The target is a bacterial RNase H type-1 domain-containing protein.

Target sequence: MPQPSEQQVETREAVPGKLILYTDGASRGNPGEAGAGFVVSDGSGRELFAGGRYLGQCTNNMAEYQALLLGLLEVKRLQATEVAIFLDSELIVRQLQGRYRVKDEKLKPLYQQALQYLAGFSGWRVQHVPRAQNARADELSNQAIDERL

Starting binder sequence: QEDKDKQDEYEAEEYNAADRFEQFLELAKSYARQAAYLDDEEKKEILKKFMKFVKQFAENSGFSPDAANALERRALDYYEEIKEKRRKKKKQ

The predicted pose of the binder on its target:
Amino acid sequence: MPQPSEQQVETREAVPGKLILYTDGASRGNPGEAGAGFVVSDGSGRELFAGGRYLGQCTNNMAEYQALLLGLLEVKRLQATEVAIFLDSELIVRQLQGRYRVKDEKLKPLYQQALQYLAGFSGWRVQHVPRAQNARADELSNQAIDERL
Amino acid sequence: QEDKDKQDEYEAEEYNAADRFEQFLELAKSYARQAAYLDDEEKKEILKKFMKFVKQFAENSGFSPDAANALERRALDYYEEIKEKRRKKKKQ
């Protein structure tokens, strides 16, 4: 069976409206060597991008925010208008939902930058997921540490 | 892991109701200020985008539509206040 032409594939996927983002930040110690992992999927569950980045030395919560920021940039690069975001950090989810204040002076600028990125979407939401349901992003964050990506 | 749990317990702090509205108002005002310092047509479009975000963020956080509209109105009043102060400085 012939493969779809590039024109047919591009037409079907020309404008991704809503994308799904999973992120994870990992650290070996707190603070410690840290890594970010993020996975972007479409509404059918197809993985569009998966990546990681070594973050150097930071706390776990700083790594979690950095993974979110990197993931949001990728979602924006893919020209999504809406994003659904999933983290296994209940603290950060509640901070982004406006339920918890951000007390740590080092987290405040990361939080404000996340809100600035979110303001660029026509719609967004953030939700907590158990760690077992975030395995792909967790793998990528640890790989980023191990491989210094 | 134990260190992360202790940090999260220390960092976890819910707003009370009055603090929550004030925090969202401070966000809305900061966005209004950013827009007010732009010089031209960009200003109007940016302000619209920021106010849409503030209302969506407030509603996602559990504010009623009336409360979200109040945040926007207060921020727009602040925007006009900044513009008036800047115009008076230019005239002295």

Every structure here was computed, and every verdict on binding was inferred from those models rather than measured.

The first candidate combined the binder edits Gln7→Met, Ala12→Glu and Lys49→Leu, and the calculation disfavored it. Gln7, in the first helix, had hydrogen-bonded to target Asn30, and Lys49, in the third, had rested on target Gly120. Neither replacement kept a steady contact, and Glu12 only grazed target Tyr100, against which alanine had packed. The binder also shifted, losing hydrogen bonds to target Asn60 and Asn61. The starting design remained the baseline.

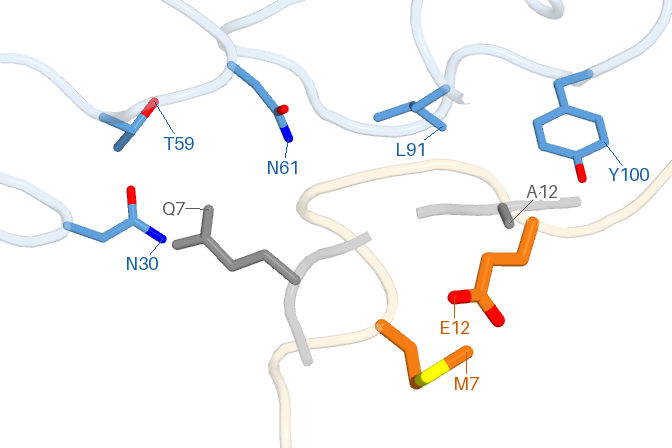
Ala12→Glu and Gln7→Met near target Asn30, Asn61 and Tyr100, with old side chains in gray, new ones in orange and target residues in blue. These views use one predicted model apiece and draw its polar contacts as dashes; some don't hold up in repeat predictions, and the text doesn't count them.

Ser61→Asp, in the binder's third helix, was strongly disfavored. The serine had lain at the edge of target Gln97 and Gly98, and with aspartate the binder could not be placed reliably. A larger, charged group may be hard to accommodate so near the target's backbone.

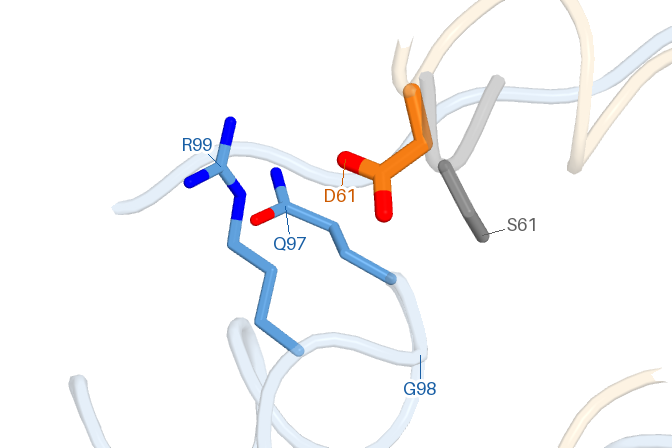
Ser61→Asp beside target Gln97, Gly98 and Arg99.

Glu13→Ile with Phe53→Met also fell far below the baseline, leaving no trustworthy model of the complex. Binder Glu13, in a loop, had formed salt bridges with target Arg101 and Lys103, which isoleucine cannot do. Binder Phe53, in the third helix, had packed against a hydrophobic patch of target Leu115, Leu118, Ala119 and Trp124. Either edit could have been responsible.

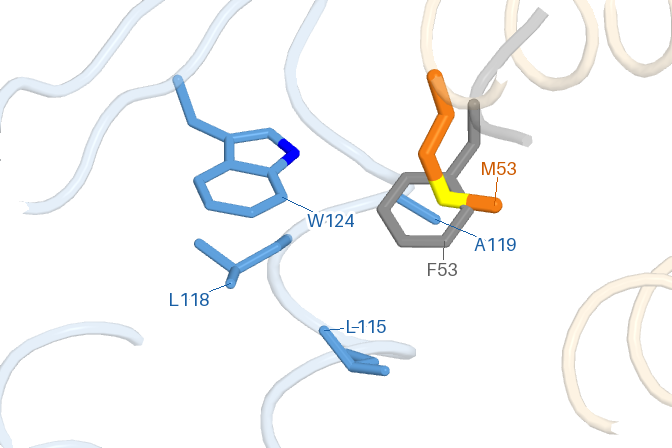
Phe53→Met against target Leu115, Leu118, Ala119 and Trp124.

The calculation weighed heavily against Phe50→Leu paired with Phe53→Asp, and found no convincing binding arrangement. Binder Phe50 had only brushed target Gln116, though it may have supported the binder's own fold. Aspartate at 53 would bring a charge to the hydrophobic patch, a plausible cause that this pair could not isolate.

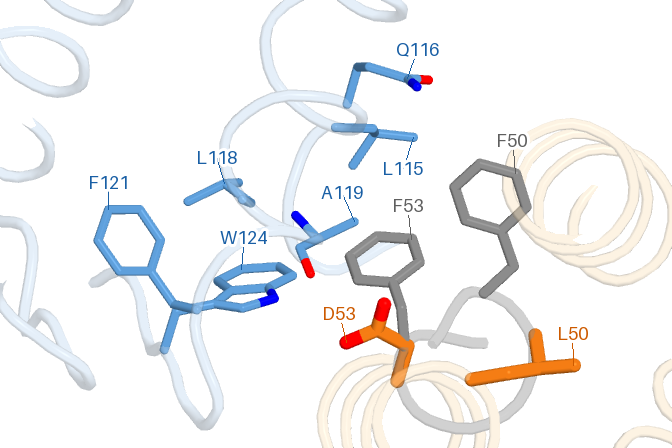
Phe53→Asp and Phe50→Leu near target Leu115, Gln116, Leu118 and Trp124.

A candidate carrying Asp8→Asn, Glu13→Asn and Phe53→Tyr was likewise strongly disfavored, with its position on the target left uncertain. Binder Asp8 had hydrogen-bonded to target Asn61 and packed on Leu91. The two asparagines removed negative charges, including the partner of target Arg101 and Lys103, while tyrosine added a polar hydroxyl to the ring that had faced the hydrophobic patch. Their effects could not be separated.

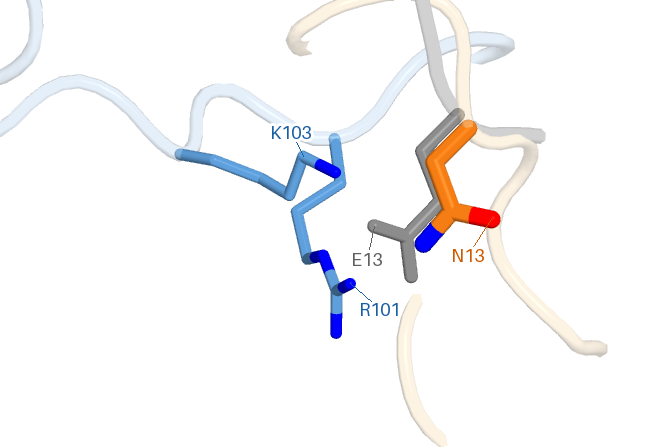
Glu13→Asn beside target Arg101 and Lys103.

Glu11→Lys, alone in the first helix, drew a much poorer prediction and no dependable docking. Binder Glu11 had sat near the like-charged target Asp104, so reversing its charge might have looked helpful. However, it had also hydrogen-bonded to the backbone of target Lys103 and Asp104. A lysine side chain cannot accept such bonds and would add positive charge near Lys103, which probably outweighed any relief.

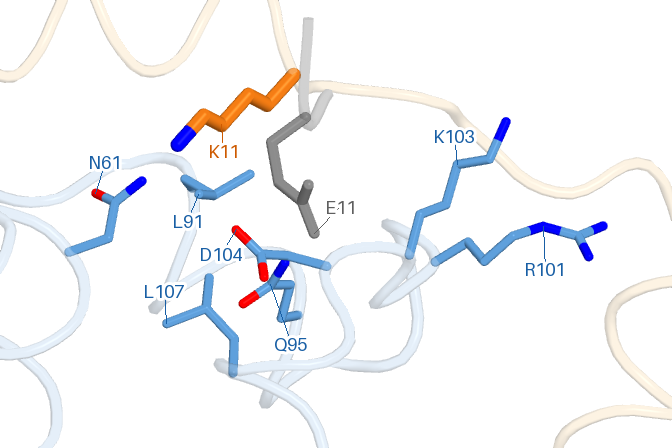
Glu11→Lys near target Leu91, Lys103 and Asp104.

With Tyr31→His, in the second helix, the calculation again came out far worse and could not settle on a bound arrangement. Binder Tyr31 had made only glancing contact with target Leu115 and Gln116, too little to explain so large an effect. The starting design was still the baseline.

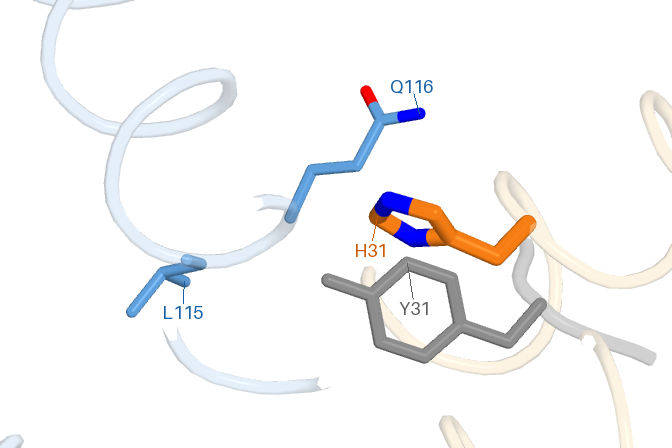
Tyr31→His near target Leu115 and Gln116.

Asp8→Ser together with Phe53→Met was strongly disfavored, and the modelled complex was unreliable. Serine shortened the side chain that had reached target Asn61, and methionine replaced a flat ring with a flexible chain at the hydrophobic patch. Every candidate that altered binder Phe53 had fared badly, suggesting that the ring mattered, although each had carried other edits too.

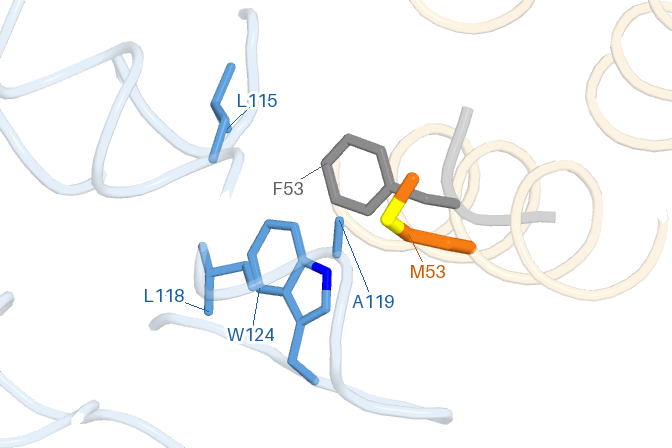
Phe53→Met facing target Leu115, Leu118, Ala119 and Trp124.

Tyr15→Met, in the loop after the binder's first helix, was favored by the calculation. Tyrosine had lain along target Gly98, Arg99, Tyr100 and Arg101. Methionine kept the packing on Tyr100 and Arg101, and its backbone formed a hydrogen bond with that of Arg99. The slimmer side chain may have let the two loops fit more closely. Binder Gln56 also gained a hydrogen bond to target Trp124, and this candidate became the baseline.

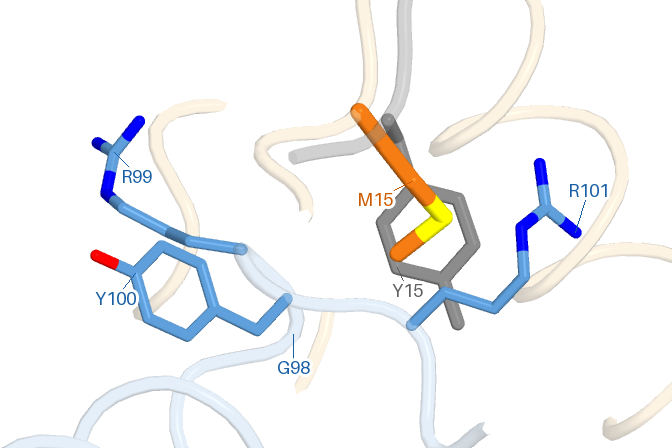
Tyr15→Met along target Gly98, Arg99, Tyr100 and Arg101.

Next came Ala12→Tyr, Arg20→Ala and Gln56→Ile, which the calculation favored over that baseline. Binder Tyr12 packed on target Leu91 as well as Tyr100. Alanine at 20, in the second helix, removed a positive charge that had sat near target Arg99. Ile56, in the third helix, exchanged hydrogen bonds to target Ser122 and Trp124 for packing on Trp124.

The binder shifted as well, with its Glu22 gaining a salt bridge to target Arg101 while its Leu27 left target Leu115. Added hydrophobic contact and reduced repulsion were both plausible contributors, but no single edit could be credited. All three were carried forward.

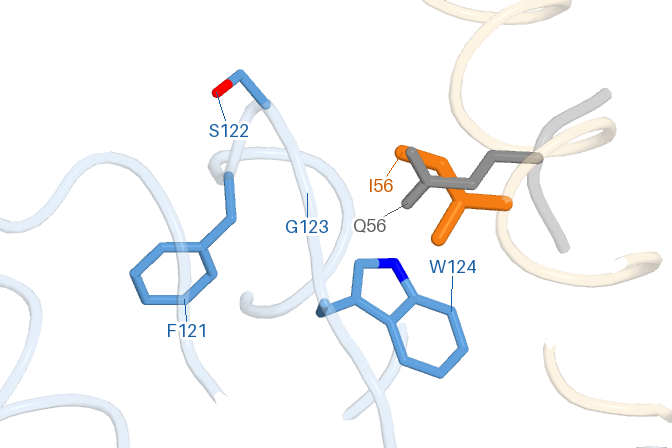
Gln56→Ile beside target Ser122, Gly123 and Trp124.

Asp8→Gln was neither favored nor disfavored. In this baseline, binder Asp8 made only marginal contact with target Asn61, and glutamine found no lasting partner, so there was apparently little to lose. Aspartate was retained.

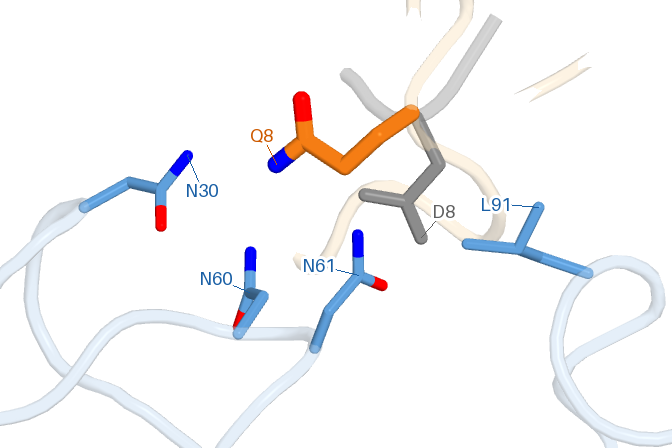
Asp8→Gln near target Asn60, Asn61 and Leu91.

For Gln23→Ser with Lys52→His, the calculation was favorable. In the binder's second helix, Ser23 gave up glutamine's hydrogen bond to the backbone of target Tyr100 and made one to Tyr111, while keeping the packing on Tyr111 and a backbone hydrogen bond to Gln112. In the third helix, His52 still packed on target Ser122 and added a hydrogen bond to its backbone. Binder Met15 also gained contact with target Gly98. Shorter polar side chains may have suited these close approaches, and the pair entered the baseline together.

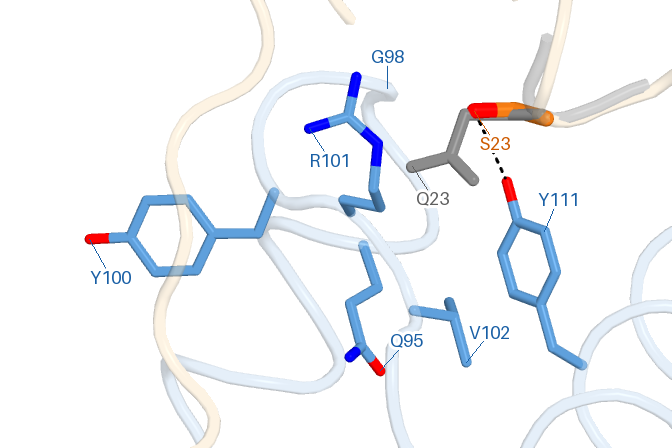
Gln23→Ser near target Tyr100, Arg101 and Tyr111.

The combination of Asn16→Thr, Glu26→Pro and Leu27→Val was strongly disfavored. Binder position 16, in the loop, had no steady target contact before or after. In the second helix, Pro26 packed on target Gln112 as glutamate had, while Val27 touched target Leu115 and Gln116 instead of Gln116 and Ala119. The binder moved, and despite some new contacts it lost the packing of Glu14 on target Tyr100, the salt bridge from Glu22 to target Arg101 and the bond from Ser23 to target Gln112. Proline and valine both suit helices poorly, so a distorted helix was one possible cause.

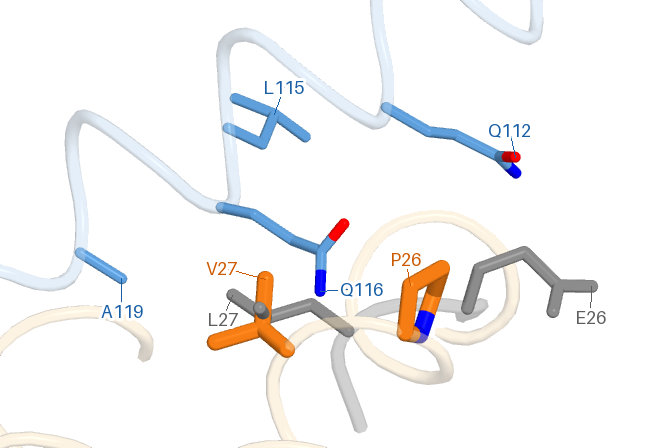
Leu27→Val and Glu26→Pro near target Gln112, Leu115, Gln116 and Ala119.

Asp3→Pro left the calculation essentially indifferent. Neither residue, near the binder's N-terminus, held a contact with the target. Binder Glu11 picked up packing on target Asp104 without evident benefit, and the baseline stood.

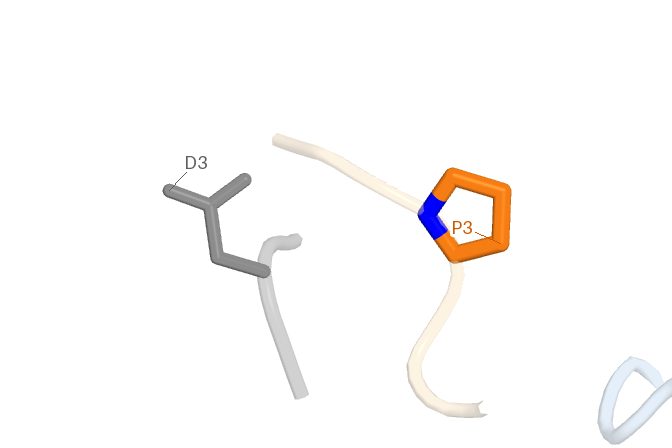
Asp3→Pro, with the old binder laid onto the new pose and no target residue close enough to draw.

Glu26→Pro on its own came out about level with the baseline and was not kept. Proline preserved the packing on target Gln112, although binder Leu27 lost contact with target Ala119 and binder Phe63 with target Arg99. The earlier large drop therefore probably involved Asn16→Thr or Leu27→Val, perhaps in combination with the proline.

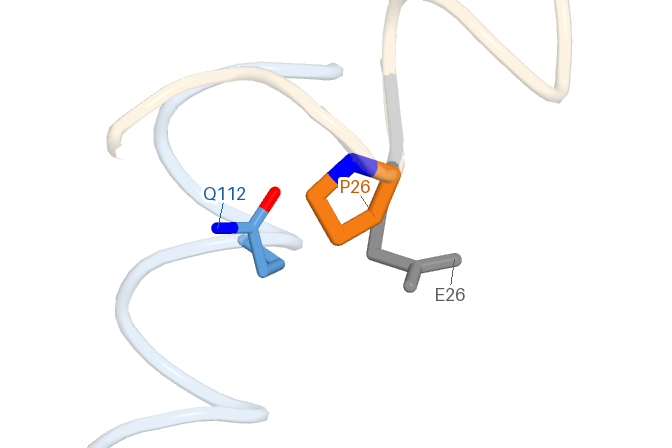
Glu26→Pro beside target Gln112.

The best design overall carried Ala12→Tyr, Tyr15→Met, Arg20→Ala, Gln23→Ser, Lys52→His and Gln56→Ile. The calculation favored it by a large margin over the start and modelled its interface with confidence.

Final binder sequence: QEDKDKQDEYEYEEMNAADAFESFLELAKSYARQAAYLDDEEKKEILKKFMHFVKIFAENSGFSPDAANALERRALDYYEEIKEKRRKKKKQ

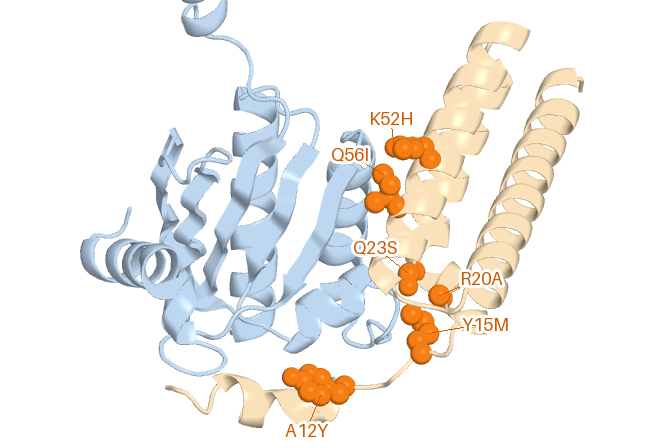
The whole final complex, with the target in pale blue, the binder in pale orange and side chains that differ from the start as orange spheres.

Taken together, the predictions favored a binder that held two regions of this target. Along the target loop from Gly98 to Lys103, that meant backbone pairing from binder positions 13 and 15, with methionine preferred to tyrosine at 15. Acidic Glu13, Asp19 and Glu22 met target Arg101, and Glu13 also reached Lys103. The favored design had an aromatic residue at 12 against target Leu91 and Tyr100, and no positive charge at 20 near target Arg99.

Across the target surface from Tyr111 to Trp124, the models favored hydrophobic packing bordered by hydrogen bonds. Binder Phe53 covered target Leu115, Leu118, Ala119 and Trp124, with Ile56 and Phe57 also on Trp124, and Leu27 and Tyr31 on Ala119. Polar Ser23, His52 and Asn60 bonded to target Tyr111, Ser122 and the backbone of Trp124 and Val126, respectively. Apart from Met15, the favored substitutions were supported only in groups.

The clearest edits to avoid, each strongly disfavored alone in the starting binder, were lysine at 11, histidine at 31 and aspartate at 61. The predictions also argued for keeping Glu13 and Phe53, though these were only ever changed alongside other residues.